# Nanobody design against a large polyvalent protein-associated domain-containing protein

Target sequence, possibly a single domain of the protein: MSKEANEVVLCVSNAYQKKFYLNENFNGLPQSIRDELKIMCVIYTEDIGGVLELVYDEAGNLELRTSCKEGDFCYDEIGSVLKIKQLRNEKRELLEALEMYYKVLYLGEGLEALDEEEKDE

Starting nanobody, numbered sequentially along the chain: EVQLVESGGGVVQPGGSLRLSCAASGFRLILYMMSWVRQAPGKGPEWVSRIFVLADATYYADSVKGRFTISRDNSKNTLYLQMNSLRPEDTALYYCARWKLGGISILSSSQGTLVTVSS

This is the structural model for those sequences.
Amino acid sequence: MSKEANEVVLCVSNAYQKKFYLNENFNGLPQSIRDELKIMCVIYTEDIGGVLELVYDEAGNLELRTSCKEGDFCYDEIGSVLKIKQLRNEKRELLEALEMYYKVLYLGEGLEALDEEEKDE
Amino acid sequence: EVQLVESGGGVVQPGGSLRLSCAASGFRLILYMMSWVRQAPGKGPEWVSRIFVLADATYYADSVKGRFTISRDNSKNTLYLQMNSLRPEDTALYYCARWKLGGISILSSSQGTLVTVSS
């Protein structure tokens, strides 16, 4: 059973390698948004260390997944959790927009709500 | 503070063209689904056009398809409606609206600009 069959990585920042990666399938995002993702993720890993991945789960929800390499005993796991909560709050609009973008355009959800023909009785 | 300020309305002859603008402040226009809505005198509001979040996927009411084009300029945080081949029945107050992310309700809208199409 493949663990990756229904999940899609959006981007990754890795403090150990000092690299950022954006999945090429998302090169259609506006340049300013791609730049903002890079800045957000790189600042996180510069401050906290480790690896930050933004991943769409099976339902299309965007998860911020953190990890550290084996032997990184200075990694602050509690600080990581608190900073991710802060990021979700500060970037709420961006993260919600990225979820809707993926759910509608990649998973095919939601467009029927845009029809004028539906009326509440 | 969230504001939507529209402009570009006026009087035009049938077959003419107008471009409406809606300048946004207090939020990032590209992060929301945006729409143009019109209301003719004595009638209820009518959706005209919508543009999707982060993308150029656009939607139009049947009455305006092929004549109207919605667009946005992210550098100016401004939404546009290009209206071509205008007809008298397009006469209405036009306003732009910001939609709730993932929902069907309006979060905010502009005051409106009058478009009058008459000979």

All structures and binding outcomes here were computed, and none was measured.

1. The starting design was the first template, meaning the best design so far. In Y32T/L54M, binder Y32 had hydrogen-bonded to target E93, and L54 had sat among target L29, I33, A97, L98 and Y101. Predicted affinity fell, so the template stayed. The binder shifted, T32 lost E93, and M54 kept the leucine's partners while adding target P30. Flexible methionine may have fitted this hydrophobic pocket less well.

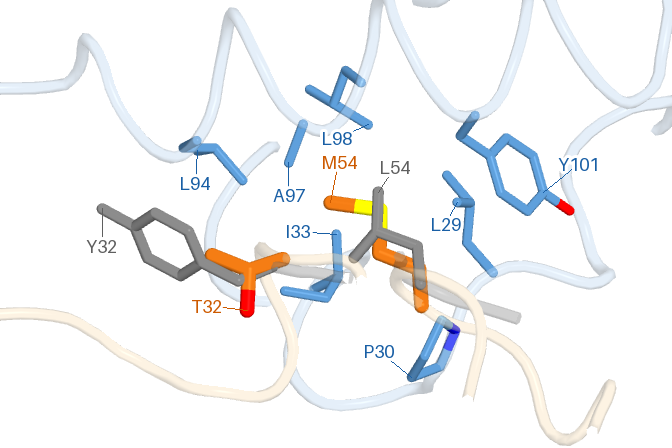
Y32T/L54M near target L29, P30, I33, A97 and Y101, with old side chains gray, new ones orange and target residues blue. Only one of the repeated predictions is pictured each time, with dashes for its possible hydrogen bonds; a bond that most other predictions lack is treated as absent in the text.

2. L31K/V53I replaced a leucine lying against target E93, L94 and A97 and a valine touching target A97 and M100. The calculation strongly disfavored it. No reliable binding mode emerged, though a charge beside L94 and A97 or extra bulk at binder position 53 could have been responsible.

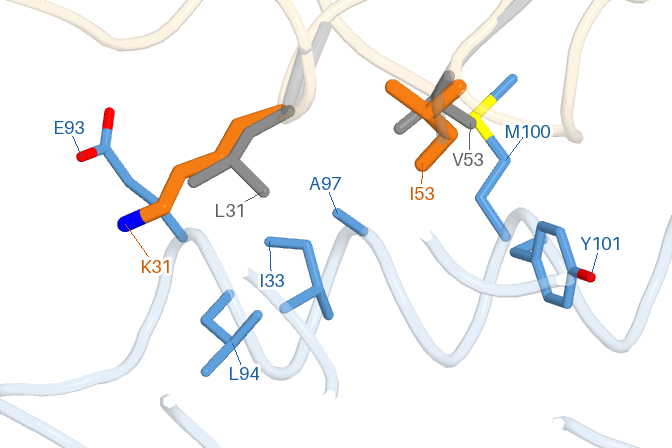
L31K/V53I overlaid on the template's pose, beside target E93, L94, A97 and M100.

3. In A57I/G102K, the alanine had lacked a steady partner and the glycine had grazed target M100. The modelled interface improved, and this became the template. Binder I57 reached target L105 and K102 brushed target E96, while binder W99 and I104 gained target E118 and E117, respectively. The added hydrophobic contact plausibly helped, though neither replacement was tested alone.

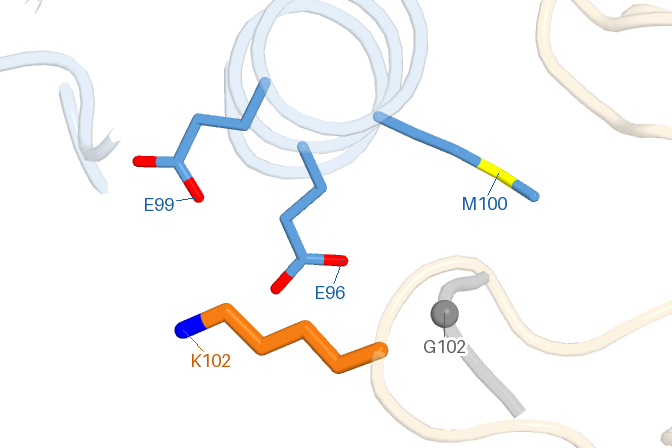
G102K with target E96, E99 and M100.

4. F27S/I104Y changed a phenylalanine that skimmed target E93 and an isoleucine resting on target A113, L114 and E117. Predicted affinity was essentially unchanged, and the template was retained. Binder S27 still skimmed E93, while Y104 held only A113. Both positions appeared to allow some latitude.

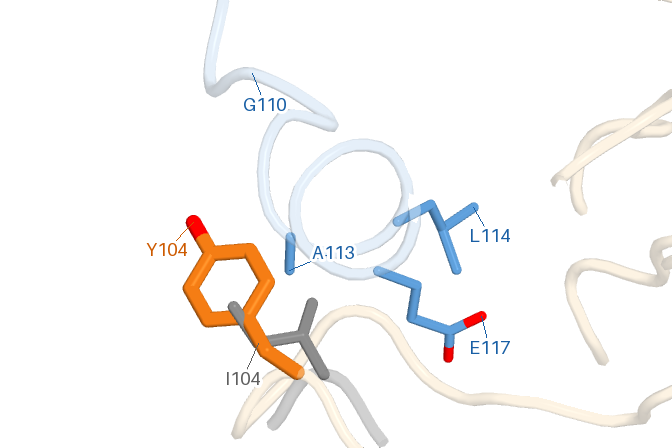
I104Y with target G110, A113, L114 and E117.

5. Before I30Y/R50Y, binder I30 had touched target P30, and R50 had formed a salt bridge with target D115. The variant came out far behind in the prediction. It could not be placed with confidence, perhaps because it lost a positive charge facing an acidic stretch or had no room for the rings.

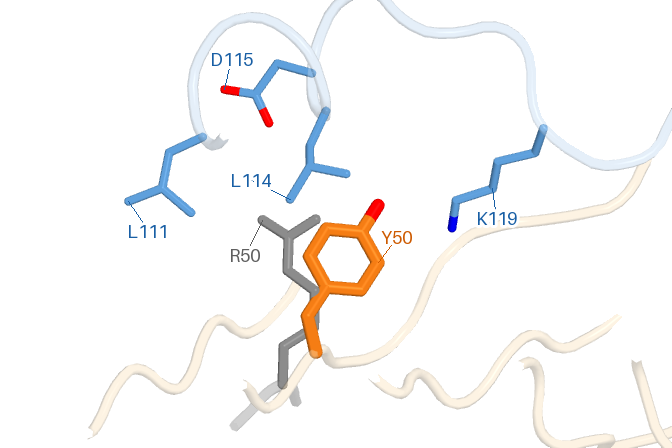
R50Y with target L111, L114, D115 and K119.

6. The next trial was F52W/V53I/K102R/G103R. Binder F52 had covered target M100, Y101, V104 and L105, V53 had met target A97 and M100, and K102 and G103 had grazed target E96 and E117. Predicted affinity fell sharply. Binder W52 kept only M100 and V104, I53 added Y101, and the arginines made only glancing contact. The larger ring may have seated poorly on the target helix.

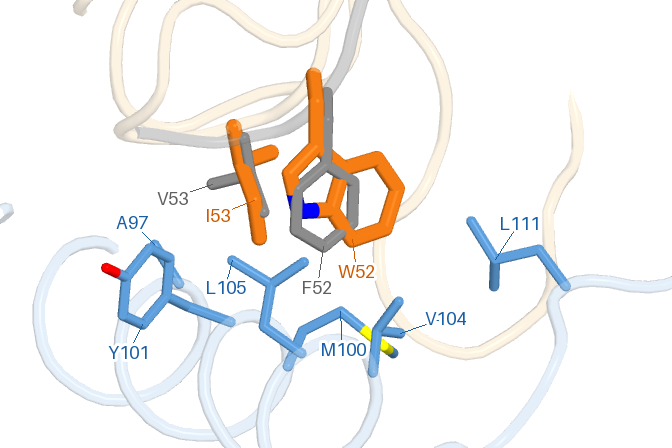
F52W/V53I with target A97, M100, Y101, V104 and L105.

7. In L31V/M33L/I104L/L107E, binder L31 had touched target E93, L94 and A97, M33 had met target L114, and I104 had lain on target A113, L114 and E117. Binder L107 had no steady partner. The calculation favored the set, which entered the template. V31 kept the leucine's contacts, L33 and L104 both reached target M100, and E107 stayed unengaged. Binder K102 also gained a salt bridge to target E99. Better hydrophobic packing between target M100 and L114 was a likely contributor.

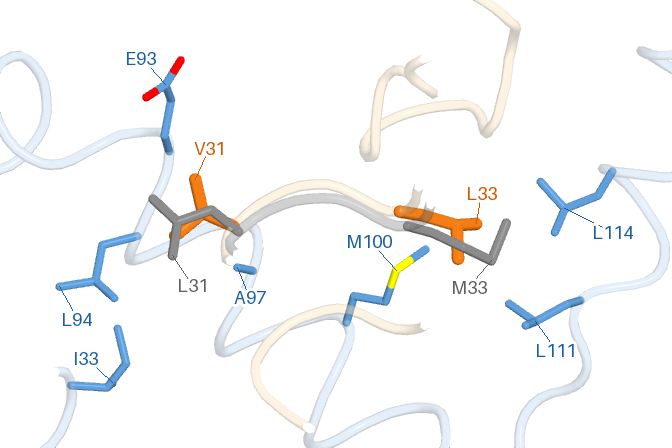
L31V/M33L with target E93, L94, A97, M100 and L114.

8. V31I/K102G altered the valine on target E93, L94 and A97 and the lysine that touched target E96 and paired with E99, close to target K103. The modelled interface deteriorated. Binder I31 retained only E93, and G102 merely brushed target M100. Either the lost hydrophobic contact or the lost salt bridge could have accounted for this.

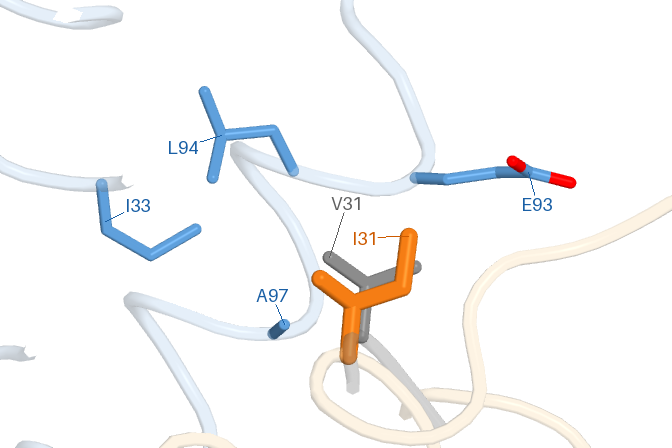
V31I with target I33, E93, L94 and A97.

9. R50T/I57M/Y59I/K102N followed. Binder R50 had lain on target L114 and bridged to D115 and E118, I57 and Y59 had touched target L105 and L111, and K102 had paired with target E99. Predicted affinity dropped steeply. With no dependable pose to inspect, the removal of both positive charges was only a plausible cause.

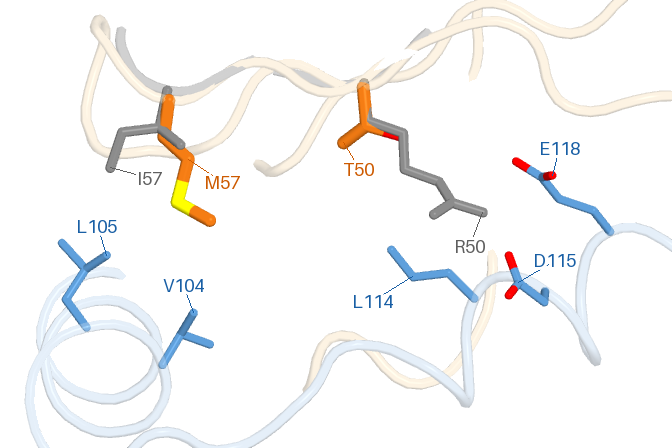
R50T/I57M overlaid on the template's pose, beside target V104, L105, L114, D115 and E118.

10. R50K/L54P exchanged the arginine paired with target D115 and E118 and the leucine in the pocket around target I33, A97 and Y101. This variant came out behind in the prediction. The binder moved, K50 traded the salt bridges for hydrogen bonds to the backbone of target L111, E112 and L114, and P54 hardly reached the pocket. Proline was probably too short to fill it and may have bent the loop.

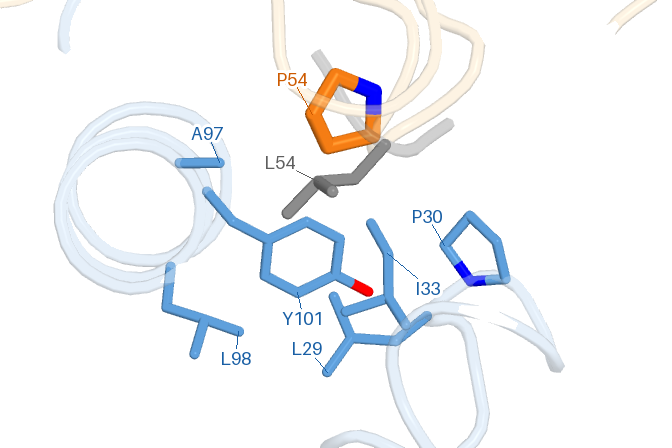
L54P with target L29, P30, I33, A97, L98 and Y101.

11. In V31W/W99M, the valine had contacted target E93, L94 and A97, and the tryptophan had spanned target L114, E117 and E118. The modelled interface deteriorated badly. Binder W31 touched only E93, M99 found no lasting partner, and binder L33 and R50 lost L114. The result suggested too much bulk at position 31, too little at 99, or both.

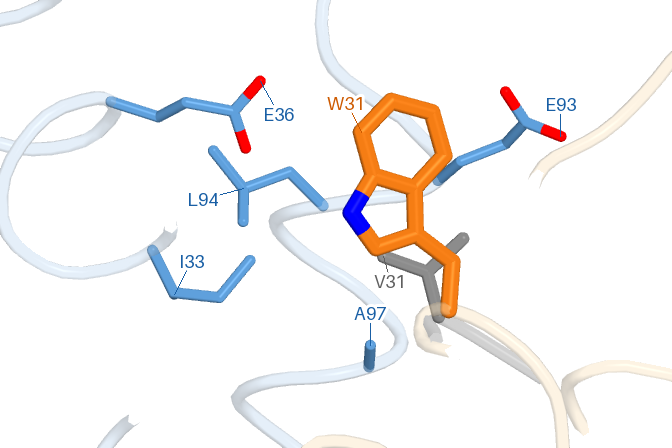
V31W with target I33, E36, E93, L94 and A97.

12. Y32D/Y59I removed one tyrosine hydrogen-bonded to target E93 and another resting on target L111. The pair was heavily disfavored by the calculation. In a shifted pose, binder D32 had no stable contact, while I59 touched target L111 and E112. Repulsion between the aspartate and E93 may have displaced the binder.

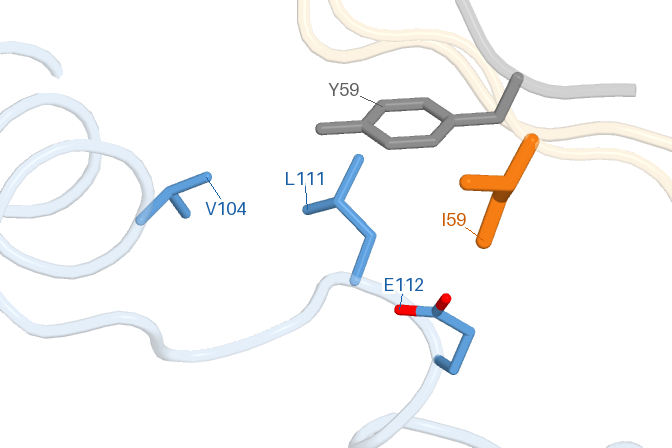
Y59I with target V104, L111 and E112.

13. Before R28S/V31I/K102R/L104G, binder R28 and K102 had bridged to target E36 and E99, V31 had touched target E93, L94 and A97, and L104 had met target M100, A113 and L114. Predicted affinity fell a long way. The pose changed, S28 lost E36, and G104 only grazed target D115. Those losses apparently outweighed binder I31 adding target I33 and R102 pairing with target E99 and E117.

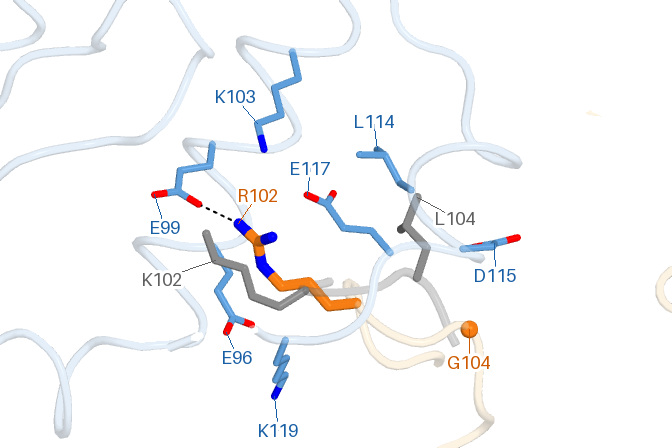
K102R/L104G with target E96, E99, L114, D115 and E117.

14. V31Y/I57F put rings in place of the valine on target E93, L94 and A97 and the isoleucine on target L105. It finished far behind the template in the prediction. Binder Y31 kept those contacts and hydrogen-bonded to target E36, but F57 moved to target L111, and binder R50 lost its bridge to target E118. The added bulk may have disturbed packing elsewhere, though the contacts did not explain so large a drop.

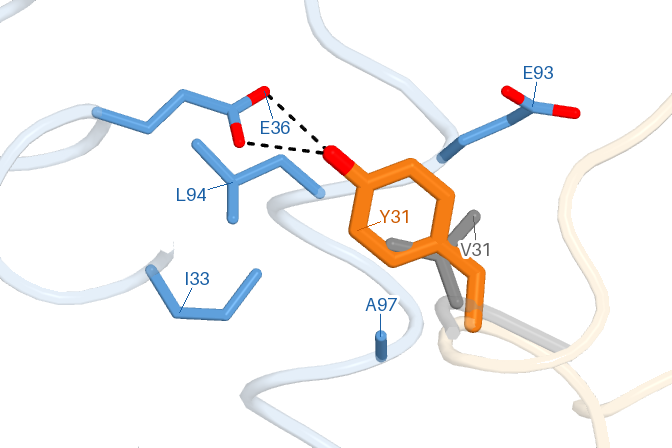
V31Y with target I33, E36, E93, L94 and A97.

15. In Y32S/K100D, the tyrosine had hydrogen-bonded to target E93, and the lysine had made no steady contact. Predicted affinity rose, and both replacements passed into the template. Binder S32 had no regular partner and D100 lay near the like-charged target E96, so their own contacts did not explain the gain. Neighbors may have settled better: binder F52 gained target A97 while leaving V104 and L105, and binder L54 and A55 gained target P30 and Y101.

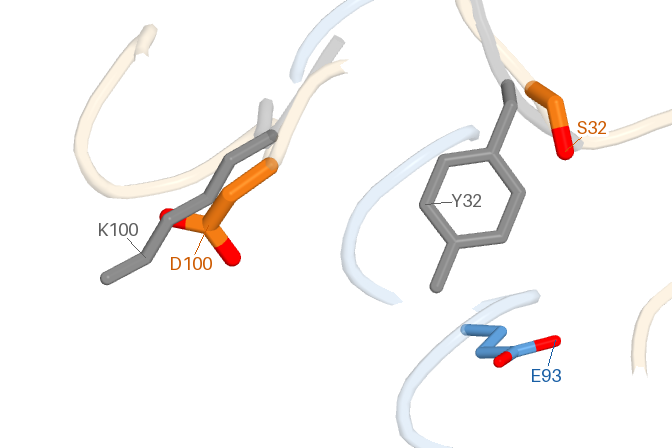
Y32S/K100D with target E93.

16. R28S/V31S/I57L/K102R changed the residues bridging to target E36 and E99, the valine on target L94 and A97, and the isoleucine on target L105. The calculation disfavored it by a wide margin. Its placement was uncertain, but losing the charge of binder R28 and making position 31 polar were reasonable suspects.

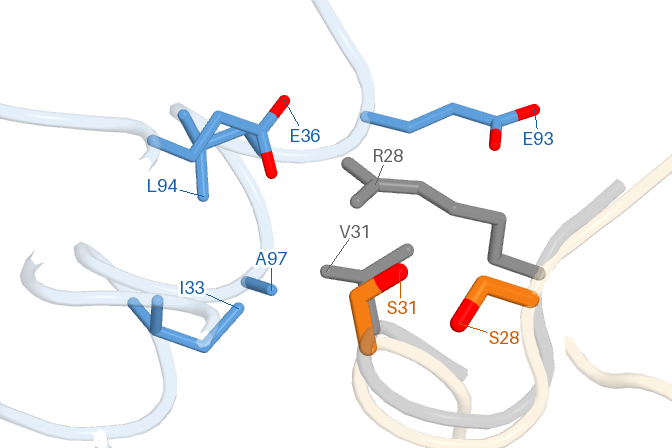
R28S/V31S with target I33, E36, E93, L94 and A97.

17. In V31F/F52I/L54Y/L101D, all the original residues had touched target A97. Binder V31 had also met target L94, F52 target M100 and Y101, L54 the pocket around target I33, and L101 target E96 and M100. Predicted affinity plunged. No trustworthy complex was obtained, possibly because the new rings crowded the helix or the aspartate repelled E96.

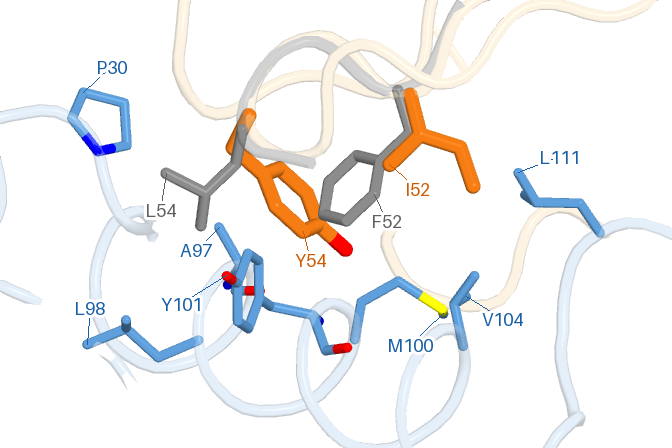
F52I/L54Y overlaid on the template's pose, beside target P30, A97, L98, M100 and Y101.

18. R28Y/R50N replaced one arginine paired with target E36 and another lying against target L114. The modelled interface deteriorated severely. Neither new residue held a contact, although binder L33 regained L114. At least one of these long, positive side chains seemed important on this acidic target.

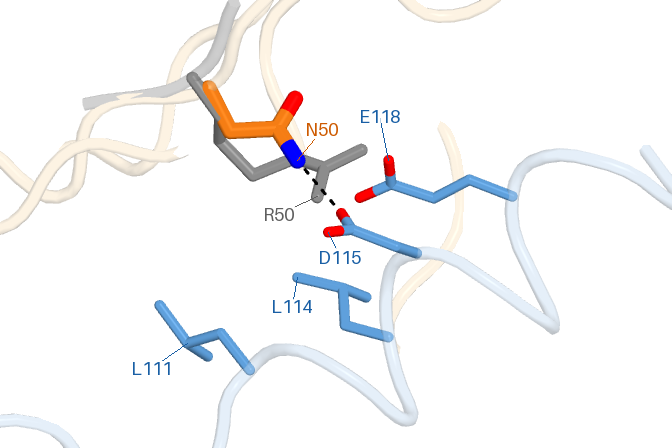
R50N with target L111, L114, D115 and E118.

19. Before R28L/V31I/K102R/L104G, binder R28 and K102 had paired with target E36 and E99, V31 had touched target L94 and A97, and L104 had met target L114. The variant trailed far behind in the prediction. The binder shifted, with I31 adding target E93 and R102 bridging to target E96 instead of E99. Binder L28 lost E36 and G104 scarcely reached L114, and, as in trial 13, these losses were the likelier cause.

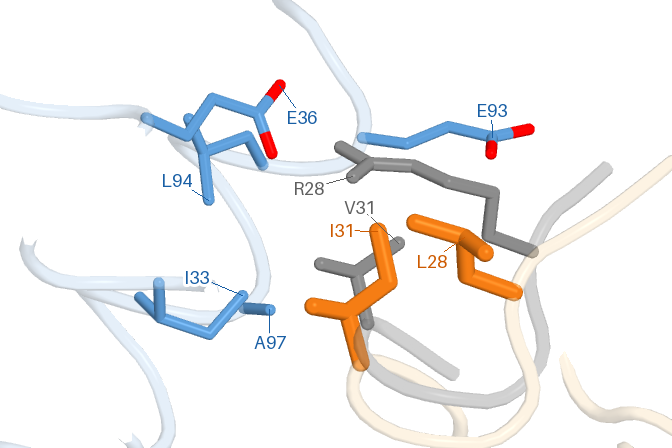
R28L/V31I with target I33, E36, E93, L94 and A97.

The best design was the template from trial 15, which came out far ahead of the start in the prediction and had a confidently modelled interface. It carried L31V/Y32S/M33L/A57I/K100D/G102K/I104L/L107E, accumulated in trials 3, 7 and 15.

Final nanobody: EVQLVESGGGVVQPGGSLRLSCAASGFRLIVSLMSWVRQAPGKGPEWVSRIFVLADITYYADSVKGRFTISRDNSKNTLYLQMNSLRPEDTALYYCARWDLKGLSIESSSQGTLVTVSS

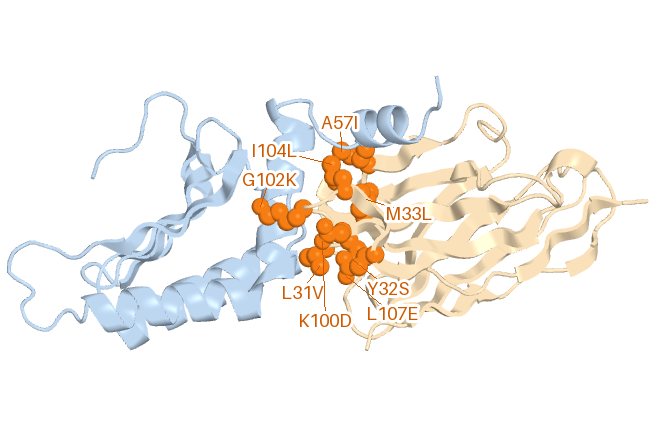
The whole final complex, with the target pale blue, the binder pale orange and side chains that differ from the start as orange spheres.

Every trial combined replacements, so the preferences of single positions remained inferences. The predictions favored a closely fitted hydrophobic core on the target helix bearing A97, M100 and Y101. On the binder, this meant leucine at 54 in the pocket beside target I33, a compact valine at 31, phenylalanine at 52 and leucine at 101. Binder I30 covered target P30 and I33, I57 reached target L105, and binder L33, Y59, W99 and L104 covered the patch at target L111 and L114.

Around that core, the predictions favored positive side chains: binder R28 for target E36, R98 for target E93, K102 for target E99, and R50 against target L114, beside acidic residues. Binder position 32 did not need its hydrogen bond, and position 27 tolerated serine. The changes to avoid, judging by the designs the calculation disfavored, were removal of binder R28 or R50, glycine at 104, aromatic or polar residues at 31, and departures from F52 or L54, even when the variant gained contacts elsewhere.